# A minibinder for a putative HhH-GPD family protein

The target, a putative HhH-GPD family protein from Actinomycetes, or possibly one domain of it: MPDWMPDGKLPDATTKQGAFLFLIGTILNQTISGELAWRGVARLATRLDLHPYVLQQRSVEDIEAALRRAPAIHPFAGAMARAIKAAADQVCQEYHGDARSLWRTAGSTTDLTARMTSFRQVGRHKAEVAVFLLAVVYGEWETAAPSHAEQICPALLTYLGV

The starting binder, 81 residues long: GKVARARRILRETRQALRDVENGELDLESDRVIEGVWLPDDEDPDDFEVYEVYPWDFQDEDELERALRILIRQAERFLRRQ

The two are predicted to dock like this:
Amino acid sequence: MPDWMPDGKLPDATTKQGAFLFLIGTILNQTISGELAWRGVARLATRLDLHPYVLQQRSVEDIEAALRRAPAIHPFAGAMARAIKAAADQVCQEYHGDARSLWRTAGSTTDLTARMTSFRQVGRHKAEVAVFLLAVVYGEWETAAPSHAEQICPALLTYLGV
Amino acid sequence: GKVARARRILRETRQALRDVENGELDLESDRVIEGVWLPDDEDPDDFEVYEVYPWDFQDEDELERALRILIRQAERFLRRQ
């Protein structure tokens, strides 16, 4: 298990491995309780090796089976497995295996948001939540205009104690 | 209690699916749709509420499939009650 979730709540997105786990959590994040999505990343890490180059070699079917194993991590396991596999491929191919490059080389919040929504299953809501967390929790992005996610996902903020 | 809540959520999820099919709900909507989810089918003492954000889906077919999955989850929970 990668050792980057020091408080059991969020991966440490300032580290190479924590950043990829943060991206996976962003993909999985579609619950009223952010707790389920982010604990789902930790649970998945007990079922698969989540280093991008290792995960890239797993079949979509293996990833889906890991998501479906009881207790299930996500209700849309097929779609999520395809998205997670594609994310590993993209991080390996476009970001040299280091998901931090996704935001550290972005030229603007508009650019970062477009990069985030280029990942399968990441639309506007997930991208805005991710950018908000990178700025407010991790200091990996400059604070921009108030995040839409702060207003529509208060359960996540409660979970995080922010 | 939880049976009444699951029934209400199921009605909402079914209505959302009809709204997508009728073109009254699309991926630009800021409407958050609740659905019933059973992470552990073998011992469904309770259910989780899943939030569907249309903005996160890649197309309407994907959204429809997601809503159908949640409808089946709610129906399974209610059958066990």

The binder's two strands face target loops around Gln30 and Ala72 to Phe76. Its second helix also covers target Phe76, while the loop before that helix meets the positively charged target stretch from Arg120 to Lys126.

All structures and binding changes here are computed predictions, not observations. Each candidate makes replacements in the current lead, the best binder so far, and is compared with it.

## Helix 2 and the preceding loop

Problem: Binder Arg76 has no lasting target contact. Is Arg76Glu predicted to bind more strongly or more weakly?

Solution: Neither; predicted binding is equivalent, and the lead stays. Glutamate also makes no lasting contact, which probably explains why reversing the charge matters little.

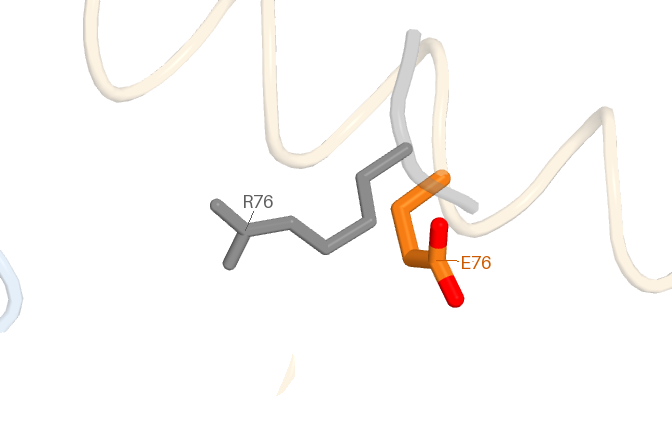
Arg76Glu, with the old side chain gray and the new orange; target residues, blue in these close-ups, are too distant to appear. The close-ups each come from a single predicted structure, whose polar contacts are dashed; a bond that most other predictions lack is treated as absent in the text.

Problem: Binder Gln58 grazes target Arg120 and Gln121, and binder Ile69 rests on target Phe76. Is Gln58Leu + Ile69Leu favourable or unfavourable?

Solution: Unfavourable, by prediction. The leucines make similar contacts, while binder Tyr50 leaves target Thr31. These small differences do not explain the decline.

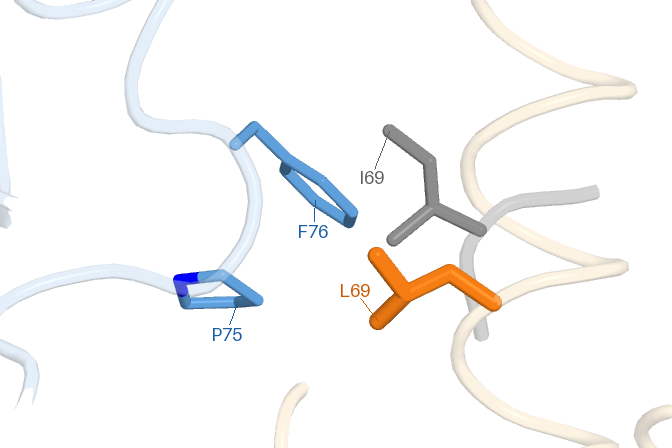
Ile69Leu beside target Pro75 and Phe76.

Problem: Binder Trp55 lies against target Arg124, His125 and His148; binder Gln58 grazes target Arg120 and Gln121; binder Glu62 hydrogen-bonds to target Gln121. Is Trp55Glu + Gln58Leu + Glu62Gln harmful or helpful?

Solution: Helpful, apparently: predicted binding improves, and this becomes the current lead. Binder Glu55 forms a salt bridge with target Arg124 and hydrogen-bonds to the backbone there and at His125. Binder Leu58 settles on target Arg120, Gln62 keeps its hydrogen bond, and Asp56 gains a salt bridge with target Lys126. Matching charges plausibly helps, though no replacement is isolated.

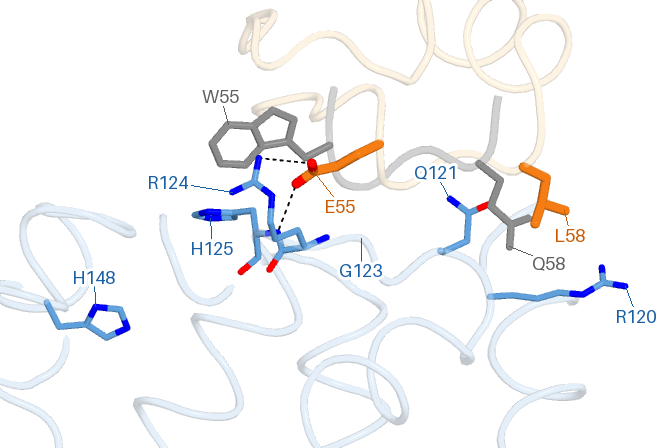
Trp55Glu and Gln58Leu near target Arg120, Gln121, Arg124 and His125.

## Strand 2 and the adjoining loop

Problem: Binder Val52 brushes target Phe76, binder Tyr53 hydrogen-bonds to target His125, and binder Glu55 pairs with target Arg124. Should Val52Phe + Tyr53Thr + Glu55Leu bind more strongly or more weakly?

Solution: More weakly, as modelled. Binder Phe52 reaches target Gln30 and binder Leu55 meets target His125, but Thr53 makes only glancing contacts. Both of the loop's salt bridges disappear, a likely cost.

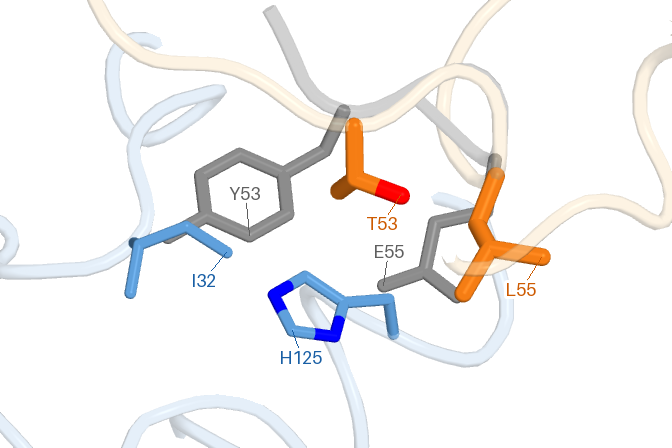
Glu55Leu and Tyr53Thr near target Ile32 and His125, with the old binder overlaid on the new pose.

Problem: Binder Asp56 pairs with target Lys126 and hydrogen-bonds to the target's Gly123 backbone. Is Asp56Gly favourable or unfavourable?

Solution: Strongly unfavourable, by prediction. Glycine only skims target Gln30 and Lys126. Removing the carboxylate removes both interactions, and glycine's flexibility may loosen the loop.

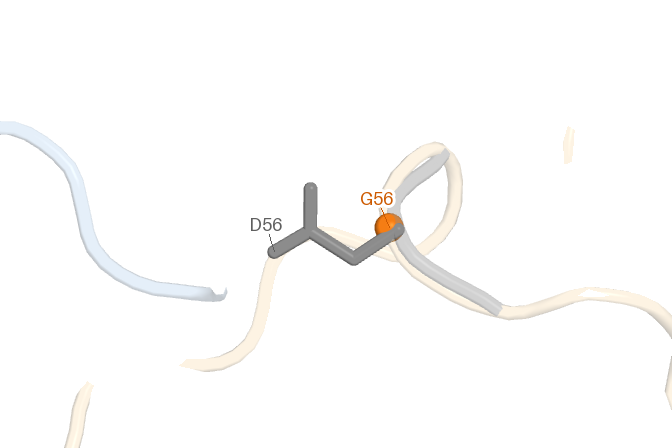
Asp56Gly, with the old binder overlaid on the new pose and no target residue near enough to draw.

Problem: Binder Tyr50 hydrogen-bonds to target His74 and, like binder Leu70, covers target Pro75 and Phe76. Binder Gln62 hydrogen-bonds to target Gln121. Is Tyr50Phe + Gln62Leu + Leu70Phe harmful or helpful?

Solution: Very harmful to predicted binding. Both phenylalanines find target surface to lie against, but binder positions 50 and 62 lose their hydrogen bonds and Asp56 its salt bridge. The added nonpolar contact apparently cannot compensate.

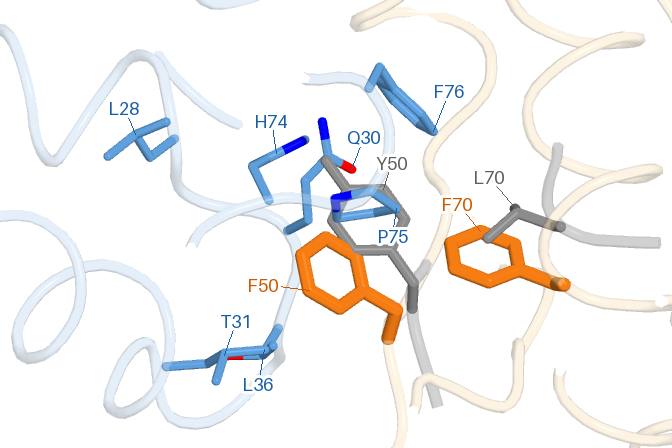
Tyr50Phe and Leu70Phe near target His74, Pro75 and Phe76.

Problem: Binder Tyr50, Tyr53 and Glu55 engage target His74, His125 and Arg124, respectively. Does Tyr50Arg + Tyr53Ser + Glu55Lys make a stronger or weaker binder?

Solution: A much weaker one, as computed. Binder Arg50 makes little contact, Ser53 still touches target His125, and Lys55 puts positive charge beside target Arg124. Repulsion probably contributes.

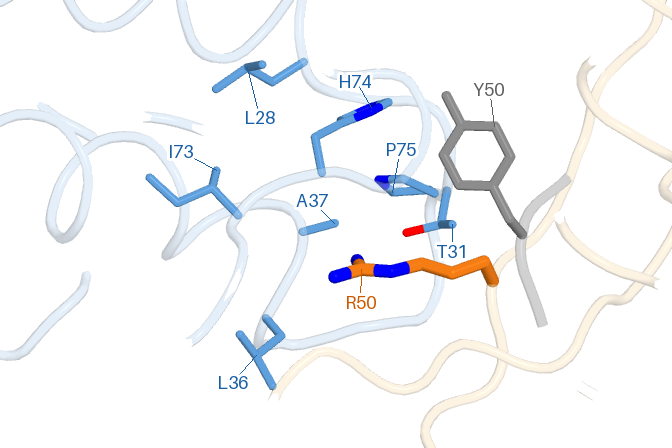
Tyr50Arg near target Leu36, Ile73, His74 and Pro75.

Problem: Binder Tyr50 and Leu70 share target Pro75 and Phe76, while binder Glu55 holds target Arg124. Is Tyr50Phe + Glu55Leu + Leu70Gln favourable or unfavourable?

Solution: Highly unfavourable in the prediction. The binder shifts, and none of the new residues keeps a stable contact. Disturbing the nonpolar and charged patches together may leave too little anchorage.

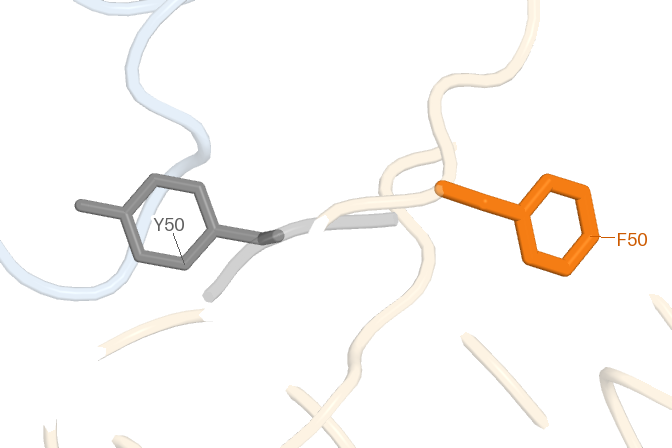
Tyr50Phe, with the old binder overlaid on the new pose and no target residue within drawing range.

Problem: Binder Tyr53 hydrogen-bonds to target His125, and binder Glu55 pairs with target Arg124. Is Tyr53Phe + Glu55Tyr harmful or helpful?

Solution: Very harmful, according to the prediction. Both rings meet target His125, and binder Tyr55 hydrogen-bonds to target His148. Binder Asp30 now pairs with target Arg124, but the loop's two salt bridges vanish, which may outweigh these gains.

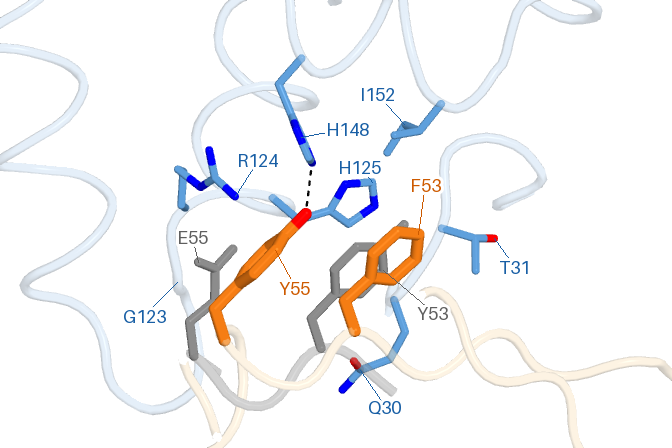
Glu55Tyr and Tyr53Phe near target Arg124, His125, His148 and Ile152.

## The strands and their neighbours

Problem: Binder Glu51's backbone hydrogen-bonds to target Asn29, binder Asp56 pairs with target Lys126, and binder Ala66 touches target Phe76. Should Glu51Asp + Asp56Ser + Ala66Lys bind more strongly or more weakly?

Solution: Far more weakly, by prediction. No reliable binding arrangement emerges, so new contacts are unknown. Losing Asp56 is one suspect, given the glycine result.

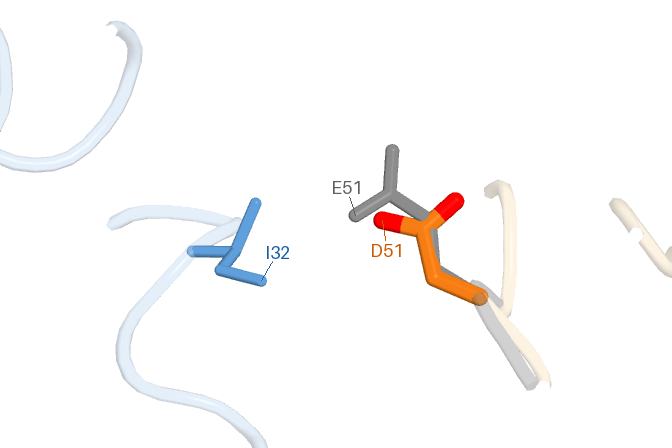
Glu51Asp near target Ile32, with the candidate overlaid on the earlier pose.

Problem: Binder Tyr50 and Gln62 hydrogen-bond to target His74 and Gln121, respectively. Is Tyr50Asp + Gln62Leu favourable or unfavourable?

Solution: Strongly unfavourable, as computed, and the binder's placement is uncertain. Aspartate may suit the nonpolar surface near target Pro75 poorly, and leucine cannot supply glutamine's hydrogen bond.

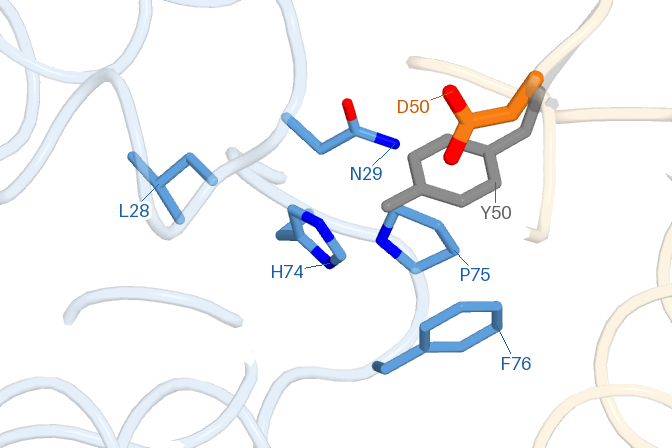
Tyr50Asp near target His74, Pro75 and Phe76, with the candidate overlaid on the earlier pose.

Problem: Binder Trp37 spans target Leu36 and Ala72 to Pro75, binder Glu48 touches target Leu36, and binder Glu55 pairs with target Arg124. Is Trp37Asn + Glu48Asp + Glu55Asp harmful or helpful?

Solution: Harmful, apparently: predicted binding falls. The binder shifts, and its Asn37 and Asp48 only brush the target. Asp55 keeps the salt bridge but not the backbone hydrogen bonds. Losing tryptophan's broad surface probably contributes.

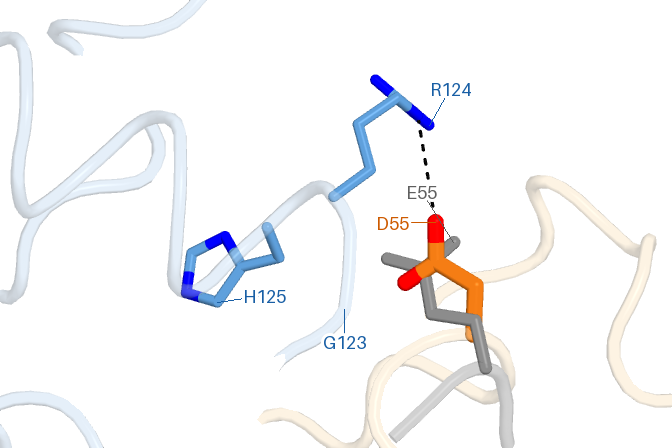
Glu55Asp beside target Gly123, Arg124 and His125.

Problem: Binder Tyr53 hydrogen-bonds to target His125, and binder Leu70 rests on target Pro75 and Phe76. Does Tyr53Trp + Leu70Phe make a stronger or weaker binder?

Solution: A weaker one, as modelled. The larger rings touch the same partners, but binder positions 50 and 53 lose their hydrogen bonds. Extra bulk may disturb the fit.

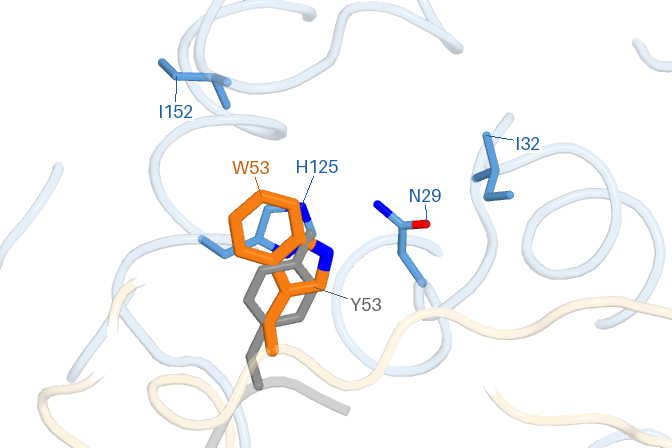
Tyr53Trp near target Asn29, Ile32, His125 and Ile152.

Problem: Binder Tyr50 hydrogen-bonds to target His74 and lies against Pro75 and Phe76 beside it. Is Tyr50Val favourable or unfavourable?

Solution: Favourable, by prediction, and this becomes the current lead. Valine sits against target Thr31 and Ile32, binder Trp37 also reaches target Ile32, and binder Glu51 forms a backbone-to-backbone hydrogen bond with target Thr31. A small, strand-favouring residue may let the strand approach more closely. Tyrosine's hydrogen bond proves dispensable, as does some packing by binder Glu55.

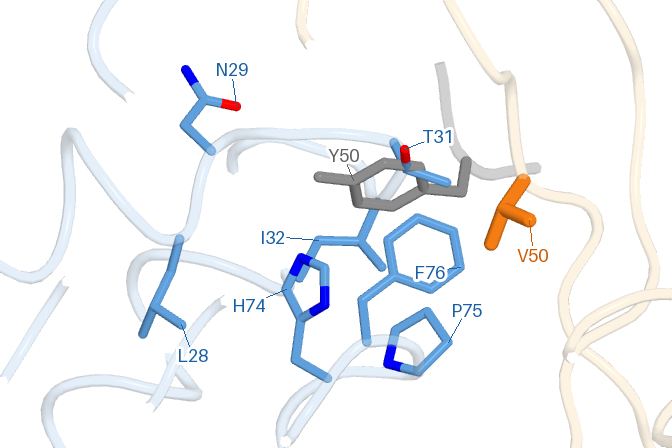
Tyr50Val among target Thr31, Ile32, His74, Pro75 and Phe76.

## The loops and helices

Problem: Binder Leu58 now rests on target Gln121. Is Leu58Glu harmful or helpful?

Solution: Apparently neither; predicted binding is similar, so leucine stays. Glutamate gains a salt bridge with target Arg120 and a hydrogen bond to the target's Gln121 backbone. The cost of shedding water may offset them.

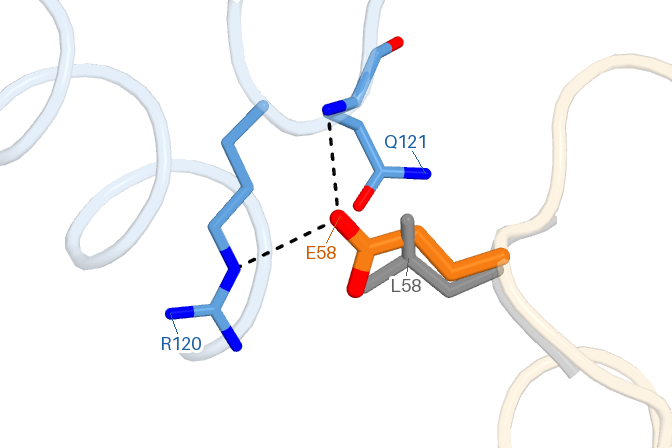
Leu58Glu beside target Arg120 and Gln121.

Problem: Binder Tyr53 now lacks a lasting contact, and binder Ala66 touches target Phe76. Should Tyr53Lys + Ala66Gly bind more strongly or more weakly?

Solution: More strongly, by prediction, and both replacements enter the current lead. Lysine just grazes target His125, and glycine target Phe76. The contacts do not explain the gain.

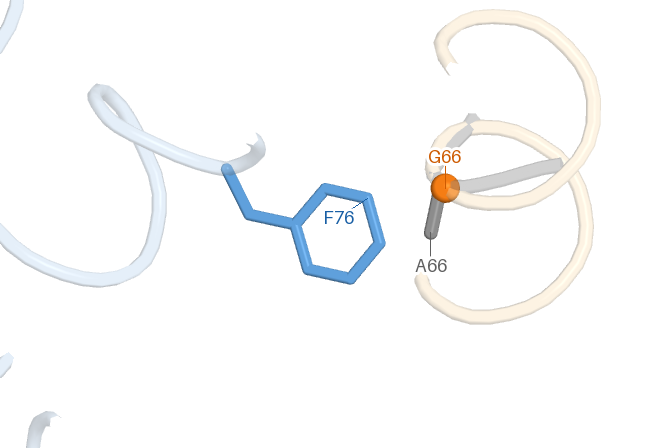
Ala66Gly beside target Phe76.

Problem: Binder Asn22 and Asp41 have no lasting target contacts. Is Asn22Ala + Asp41Glu favourable or unfavourable?

Solution: Neither; it looks neutral in the prediction, and the lead stays. Both new residues remain off the interface, the likely reason.

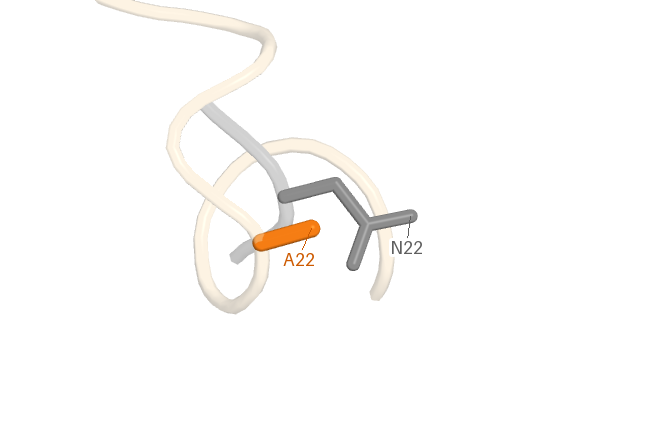
Asn22Ala, with no target residue close enough to show.

## The whole interface

The best design carries Tyr50Val + Tyr53Lys + Trp55Glu + Gln58Leu + Glu62Gln + Ala66Gly. Its interface is modelled with confidence, and it is predicted to bind far better than the starting binder.

Its sequence: GKVARARRILRETRQALRDVENGELDLESDRVIEGVWLPDDEDPDDFEVVEVKPEDFLDEDQLERGLRILIRQAERFLRRQ

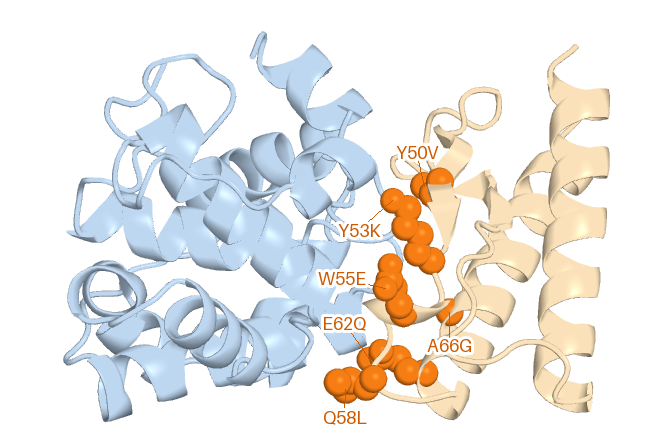
The final complex, with the target pale blue, the binder pale orange and side chains that differ from the start as orange spheres.

The predictions favour nonpolar cover for the target's loops: binder Trp37 across target Ile32 and Ala72 to Pro75, and binder Phe57, Ile69 and Leu70 around target Phe76. A compact valine suits binder position 50, while the backbones of binder Pro39 and Glu51 hydrogen-bond to target Ala72 and Thr31.

Facing the target's positively charged stretch, they favour binder Glu55 and Asp56, although the final model shows neither salt bridge and Asp56 instead contacts target Gln30 and Gln121. Binder Gln62 supplies a hydrogen bond to target Gln121, and position 58 accepts leucine or glutamate. Lys53 and Gly66 are favoured as a pair.

The clearest thing to avoid is glycine at binder position 56. On the weaker evidence of combined replacements, the predictions also disfavour charge or phenylalanine at 50, positive or hydrophobic side chains at 55, leucine at 62, phenylalanine or glutamine at 70, and losing Trp37.